Side-chain changes in a nanobody against a four-helix bundle copper-binding protein

The target was a four-helix bundle copper-binding protein from Planctomycetia, possibly one domain of it: MDRRNLLGALGAGAAGLVALGGTALAQQPHDHGKALDDCREVCGKAAHHCLEQLRKGGPNAEAHARAHEMTMDCQRFCSLAIDLTSSASPVAHHAHAACAEVCKECGEACDKVAGDKVMQDCAKTCREAEKHCRMMAKAGGHAH

The starting nanobody, numbered sequentially along its chain, was: EVQLVESGGGLVQAGGSLRLSCVASGITSGLDYMAWYRQPPGNERDWVATISDDGINYADSVKGRFTVSRDNAKNTLYLQMNSLEPEDTATYYCWDNDRGIWGQGTLVTVSS

Here is the predicted structure of the unmutated complex.
């Protein structure tokens, strides 16, 4: 397997299709794990940010409240998908499928908080995690 | 200095179309995460659409009627608005997330 994506199983460079690399190549699961870890971390910061904004009583309270709910839920689904992947669970693809849908909804909820860079950075990270989750859900489902 | 300037707004009859542009000046690295927001008279800014290297997302109220696109050679973000309704009346703002800046807005008025 000498493709970048190959990764693909087994290794890739720093290009945008870098998936893996033991010598820096073919480590798709490592790239996916980083996407979910980043999403969990950024959603944690965004959820705290939403709480701070709600406590101040400023504008966009409904958008912050909804985004708080979604960023908390997104963390839970990312954690489950990470845990099942780490244990090599044969049902991990179900967690990835659900995580993808939650990340999509979270990204939309974050975008609705107008002009808030913390929330928009979260939305971007959620959409990256969504793509990786969909890839993992399909790969795991097909492996059976 | 980085600036975003929206244009293309105006008065249009319901069912009509407009194309908005947002030109970014003073930018050397291109555009990535960009969005359109709109502010109806007397209301807060509402999200319309977001475009990034990862894809495009629309608010439910505009799906199928509005299309966002981006021309990085011209550092320009576009919003094609079709099948306009009176509820689309607002000042439309461009947002650059990476730089944390707004444009100055362009007014769209949809008459019934």
């Amino acid at each position: 397997m000498d493709r970048r994506n190959l990764l693909g199983a087994l290794g890739a460079g720093a290009a945008g299709l870098v998936a893996l690399g033991g010598t820096a190549l073919a480590q798709q699961p490592h790239d996916h794990g980083k996407a979910l870890d980043d999403c969990r971390e950024v959603c944690g910061k965004a959820a705290h940010h939403c709480l701070e904004q709600l406590r101040k009583g400023g504008p966009n309270a409904e958008a912050h409240a909804r985004a708080h709910e979604m960023t908390m839920d997104c963390q839970r689904f990312c954690s489950l998908a990470i845990d099942l992947t780490s244990s090599a669970s044969p049902v991990a693809h179900h967690a990835h499928a659900a995580c993808a849908e939650v990340c999509k909804e979270c990204g939309e909820a974050c975008d609705k908080v107008a002009g808030d860079k913390v929330m928009q950075d979260c939305a971007k990270t959620c959409r990256e995690a969504e793509k990786h989750c969909r890839m993992m859900a399909k790969a795991g489902g097909h492996a059976h | 200095e980085v600036q975003l300037v929206e244009s293309g707004g105006g008065l249009v009859q319901a069912g009509g179309s407009l194309r908005l542009s947002c030109v970014a000046s003073g930018i050397t690295s291109g555009l990535d995460y960009m969005a359109w927001y709109r502010q109806p008279p007397g209301n807060e800014r509402d999200w319309v659409a977001t475009i990034s290297d990862d894809g495009i997302n629309y608010a439910d109220s505009v799906k199928g009627r509005f299309t966002v696109s981006r021309d990085n050679a011209k550092n320009t973000l576009y919003l094609q608005m079709n099948s306009l309704e009176p509820e689309d009346t607002a000042t439309y703002y461009c947002w650059d997330n990476d730089r944390g800046i707004w444009g100055q807005g362009t007014l769209v008025t949809v008459s019934s």

All structures and effects of sequence changes were inferred from computer predictions, not measured.

The first mutant, D98→K, seemed not to matter for predicted binding. In the binder's CDR3, aspartate and lysine alike only grazed target K117, which probably explains why reversing the charge did so little. Binder Y33 gained a hydrogen bond to target R127, without evident benefit. The starting design remained the baseline.

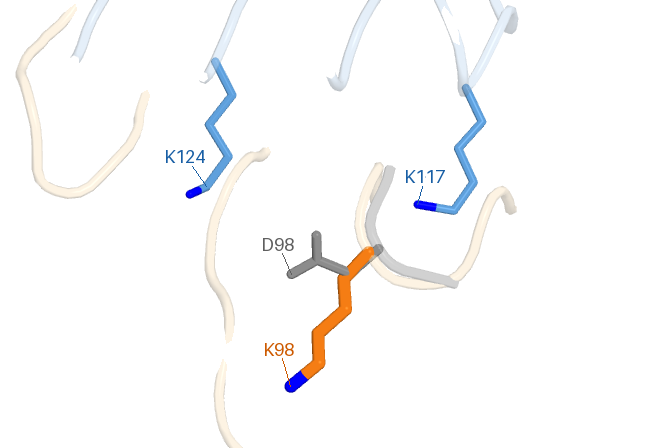
D98→K is shown with target K117 and K124, the old side chain in gray, the new one in orange and target residues in blue. Here and below, any dashes link polar atoms that lie close in one sampled model; some don't hold up in repeat predictions, and the text doesn't count them.

The binder was next altered in CDR2 by T50→S/D54→N/N57→S. Its predicted grip tightened, and this mutant became the baseline. S50 kept the threonine's hydrogen bond to target D111, while S57 hydrogen-bonded to target R127, against which the asparagine had only packed. D54 had bonded through its backbone to target K131 but held its negative charge near target E128. Neutral N54 instead packed against E128 and hydrogen-bonded to the backbone of target K124. Both the relief of repulsion and the new bonds may have helped, but no single change could be credited.

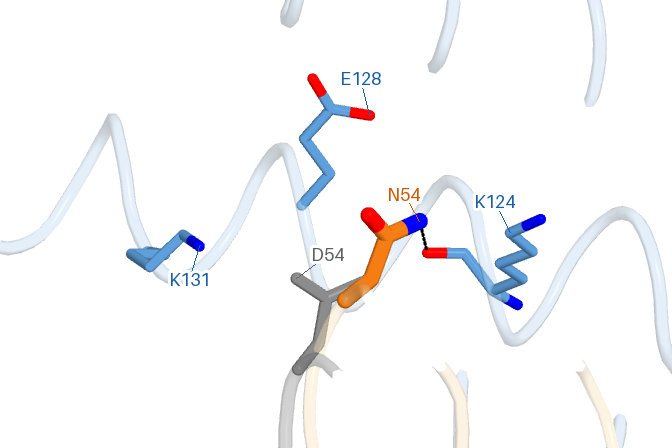
D54→N is shown with target K124, E128 and K131.

For this binder, Y33→T in CDR1 was predicted to hinder binding severely, and it was dropped. The tyrosine had hydrogen-bonded to target D111 and rested against target Q120 and K124. With threonine, the binder could not be placed reliably. Threonine also has a hydroxyl, but is probably too short to reach the same partner or cover the same surface.

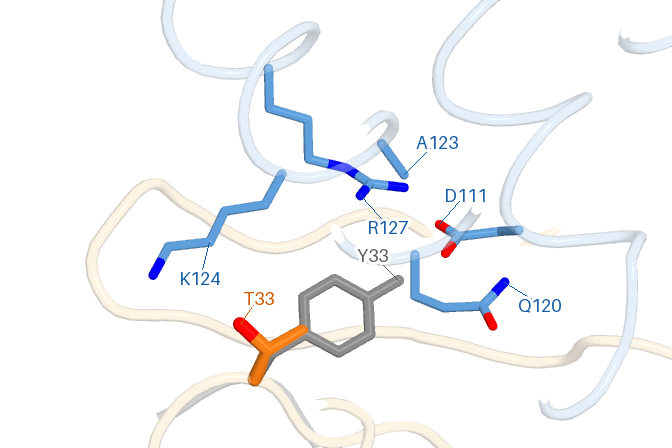
Y33→T is laid onto the baseline pose, with target D111, Q120, A123, K124 and R127.

N54→S in CDR2 seemed to help binding in the prediction, and was carried into the baseline. Serine gave up the asparagine's bond to the backbone of target K124, but packed against both K124 and target E128 and hydrogen-bonded to the latter. A small, neutral hydrogen-bond donor apparently suited this spot beside a carboxylate.

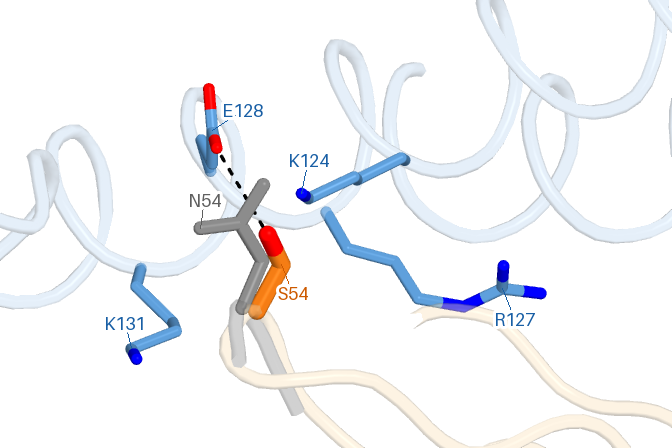
N54→S is shown with target K124, R127, E128 and K131.

The binder was then altered by D32→Y in CDR1. Its modelled hold loosened greatly, so the aspartate stayed. D32 had formed a salt bridge with target K124, whereas tyrosine made no lasting contact. A large, uncharged ring was apparently no substitute for a charge pair.

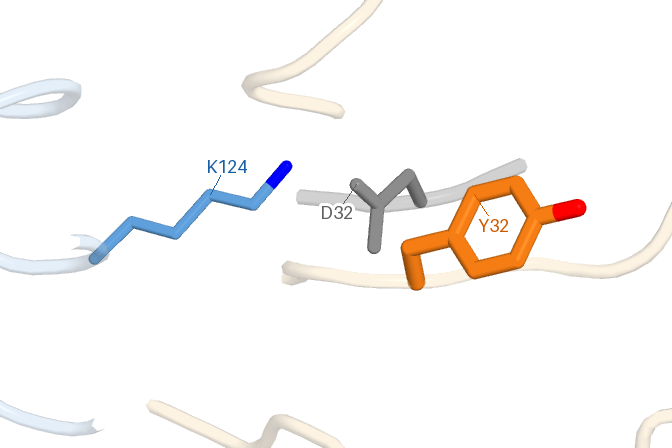
D32→Y is shown with target K124.

Y33→F in CDR1 was predicted to hinder binding sharply and was not kept. In the current baseline, the tyrosine hydrogen-bonded to target D111 and R127 while lying against target Q120 and K124. Phenylalanine lacks only the hydroxyl, yet it left no dependable model of the complex. Together with the threonine result, this suggested that the site needed a hydroxyl held out at the end of a ring.

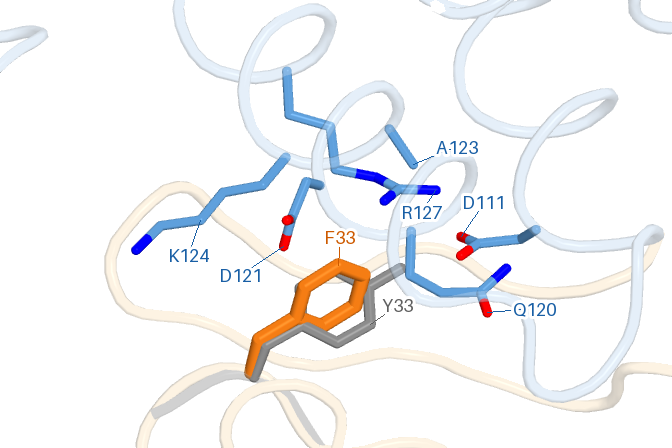
Y33→F is laid onto the baseline pose, with target D111, Q120, D121, A123, K124 and R127.

D32→S/S52→A/S57→A, spanning CDR1 and CDR2, seemed to hurt predicted binding badly, and the baseline stood. D32 had paired with target K124, S52 had packed against that same lysine, and S57 had touched and hydrogen-bonded to target R127. The mutant had no reliable placement. Losing the salt bridge was a plausible cause, given D32→Y, but the alanines may also have contributed.

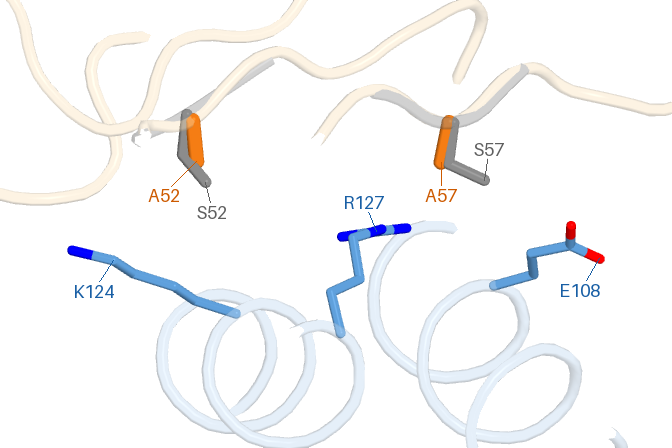
S57→A and S52→A are laid onto the baseline pose, with target E108, K124 and R127.

CDR2 was altered by S50→R/S54→R/S57→R. The expected grip became far weaker, and the mutant was set aside. The serines had hydrogen-bonded to target D111, E128 and R127, respectively; with arginines, the binder's position was uncertain. Although arginine can pair with acidic residues, these long side chains probably crowded the interface and brought positive charge near target K124 and R127. Their individual effects could not be separated.

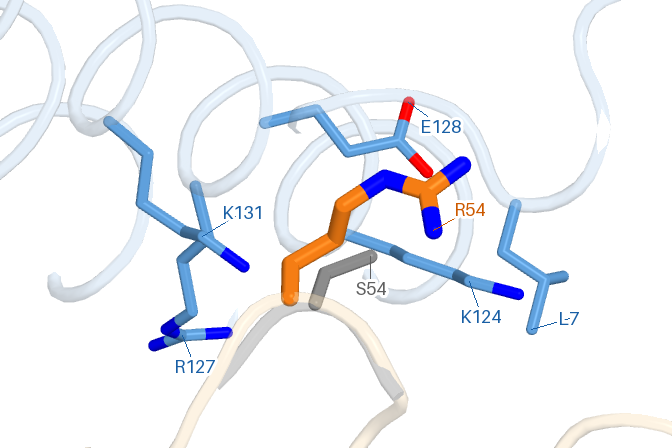
S54→R is laid onto the baseline pose, with target L7, K124, R127, E128 and K131.

For this binder, N97→R in CDR3 was predicted to be a major hindrance to binding, so the asparagine stayed. It had nestled against target K117 and Q120 and hydrogen-bonded to target D121. Arginine gave no trustworthy arrangement of the two proteins, perhaps because it was too long to serve D121 from so close.

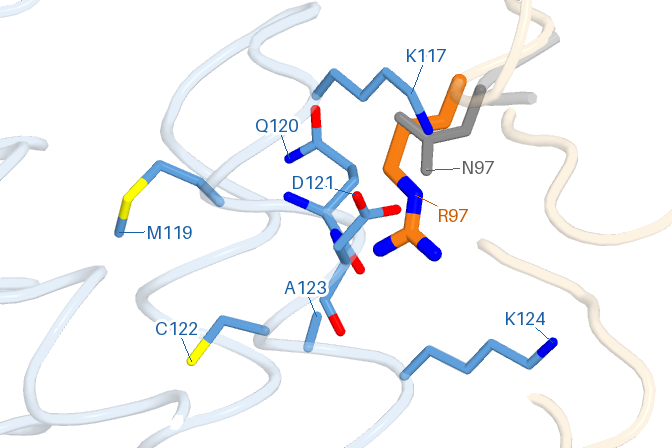
N97→R is laid onto the baseline pose, with target K117, M119, Q120, D121, C122, A123 and K124.

N97→V also seemed to hurt computed binding greatly and was discarded. Here too, the binder could not be positioned with confidence. Valine is near asparagine in size, but its side chain cannot hydrogen-bond to target D121. The two substitutions together suggested that this CDR3 position needed to be both compact and polar.

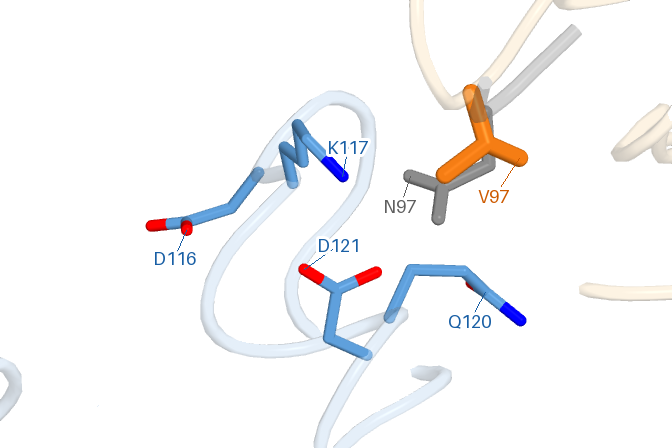
N97→V is shown with target D116, K117, Q120 and D121.

The binder was altered by S50→E/S52→L/G55→R, all in CDR2. Its predicted hold weakened drastically, and the baseline was unchanged. S50 had bonded to target D111, S52 had lain against target K124, and G55 had made no consistent contact. No reliable complex emerged. Glutamate may have repelled D111, leucine may have crowded K124, or losing glycine may have strained the loop.

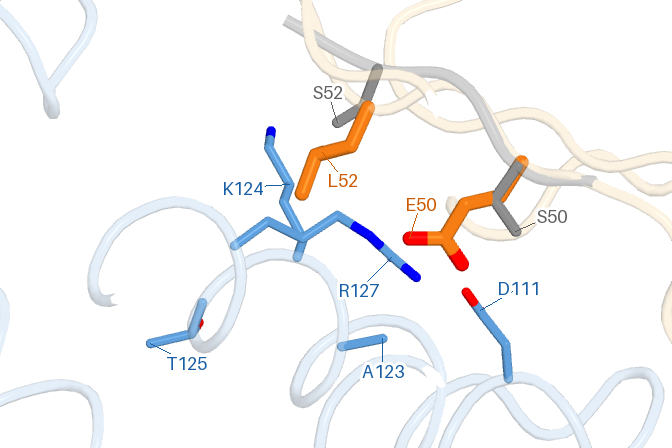
S50→E and S52→L are laid onto the baseline pose, with target D111, A123, K124, T125 and R127.

Y33→K in CDR1 was predicted to hinder binding heavily and was not adopted. The binder again lacked a dependable placement. Lysine could in principle pair with target D111, but it has no ring to lay against target Q120 and K124, and its charge may have been unwelcome near K124 and target R127. Like threonine and phenylalanine, it could imitate only part of the tyrosine.

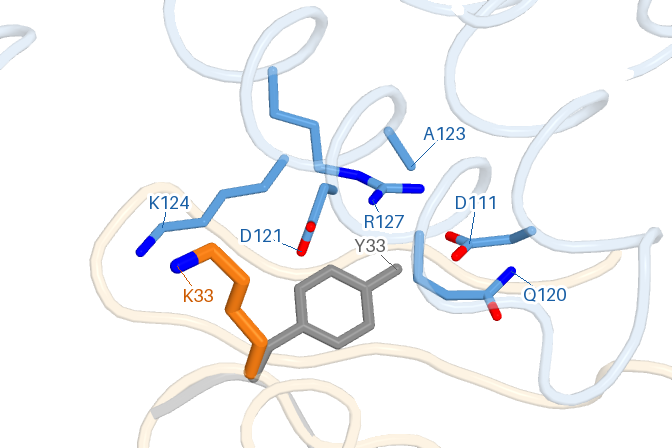
Y33→K is laid onto the baseline pose, with target D111, Q120, D121, A123, K124 and R127.

G100→E in CDR3 seemed to help modelled binding, and the mutant became the baseline. Glycine had made no regular contact, whereas glutamate packed against target K117. The added contact, perhaps aided by opposite charges, could explain the gain, though no salt bridge was seen. Binder D98 now sat near the like-charged target D121, which was evidently tolerated.

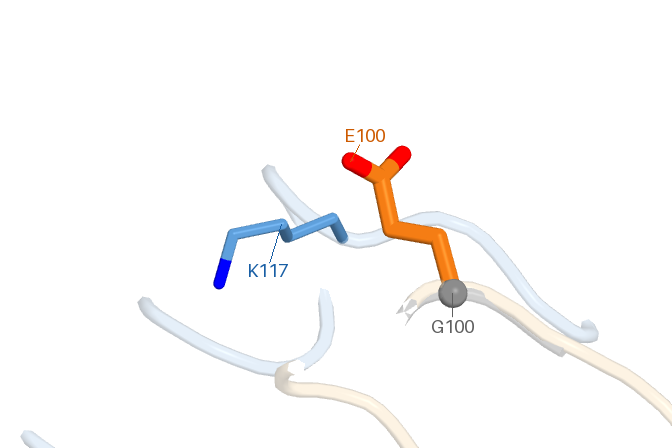
G100→E is shown with target K117.

CDR3 was altered by D98→Q. The predicted grip stayed about as it was, so D98 was retained. Glutamine removed the like-charge pairing with target D121 and only brushed target K117. Elsewhere, binder D32 gained packing against target K124, while binder Y33 lost its packing there and its bond to target R127. These shifts may have offset one another, but as with lysine, the side chain at position 98 appeared to matter little.

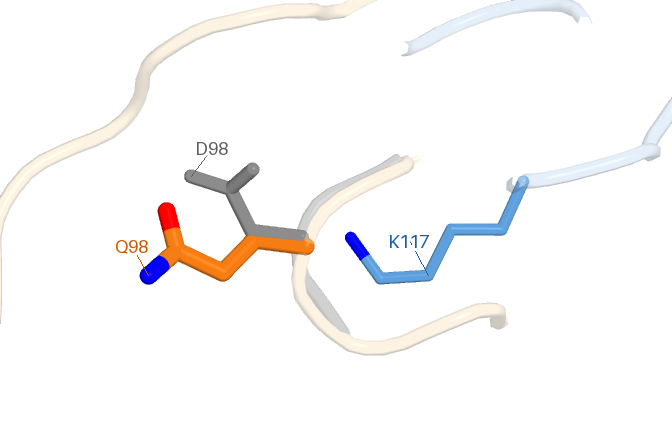
D98→Q is shown with target K117.

For this binder, S50→D/D53→P/S54→E in CDR2 was predicted to hinder binding greatly, and it was dropped. D50 traded the serine's bond to target D111 for a salt bridge with target R127, and P53 lost the aspartate's faint touch on target K131. E54 still packed against target E128, but with a like charge where serine had offered a hydrogen bond. The binder shifted, breaking the salt bridge from its D32 to target K124 and the bonds from its Y33 and Y37 to target D111. Repulsion or a proline-stiffened loop may have driven the move, and the new salt bridge apparently could not compensate.

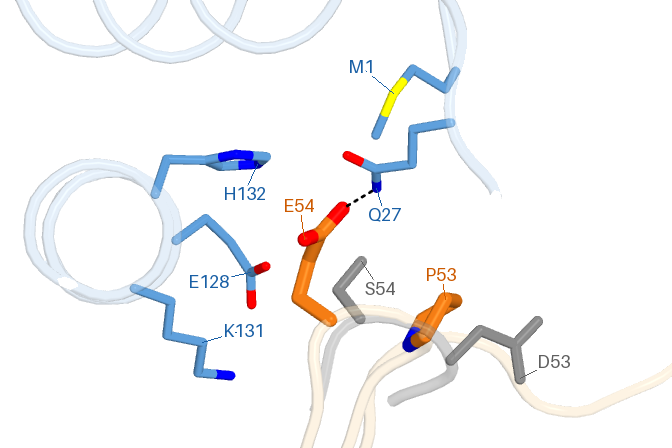
S54→E and D53→P are shown with the old binder laid onto the new pose, alongside target M1, Q27, E128, K131 and H132.

The best design overall carried T50→S/D54→S/N57→S/G100→E, had a confidently modelled interface, and was predicted to bind far better than the start: EVQLVESGGGLVQAGGSLRLSCVASGITSGLDYMAWYRQPPGNERDWVASISDSGISYADSVKGRFTVSRDNAKNTLYLQMNSLEPEDTATYYCWDNDREIWGQGTLVTVSS

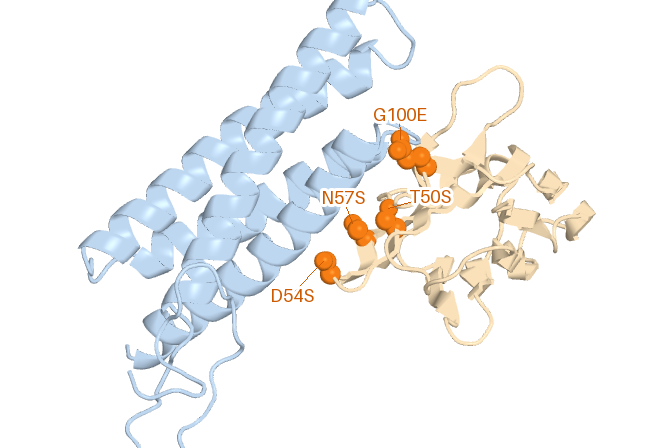
The final complex is shown with the target in pale blue, the binder in pale orange and the side chains that differ from the start as orange spheres.

On this charged, mostly helical surface, the predictions favored well-matched polar side chains. The binder needed an acid at 32 for target K124, tyrosine at 33 for target D111, Q120, K124 and R127, and a compact, polar asparagine at 97 for target D121. Small hydroxyls suited CDR2, with S50 meeting target D111, S52 meeting K124, S54 meeting E128, and S57 meeting E108 and R127. Glutamate at 100 added contact with target K117, while position 98 was permissive. Binder Y37, W47, W95 and W102, never varied, supplied aromatic contacts around target D111, K112, A114 and G115. The predictions argued against replacing D32, Y33 or N97 and, less certainly because those changes came in groups, against bulky residues in CDR2 or acids facing target D111 and E128.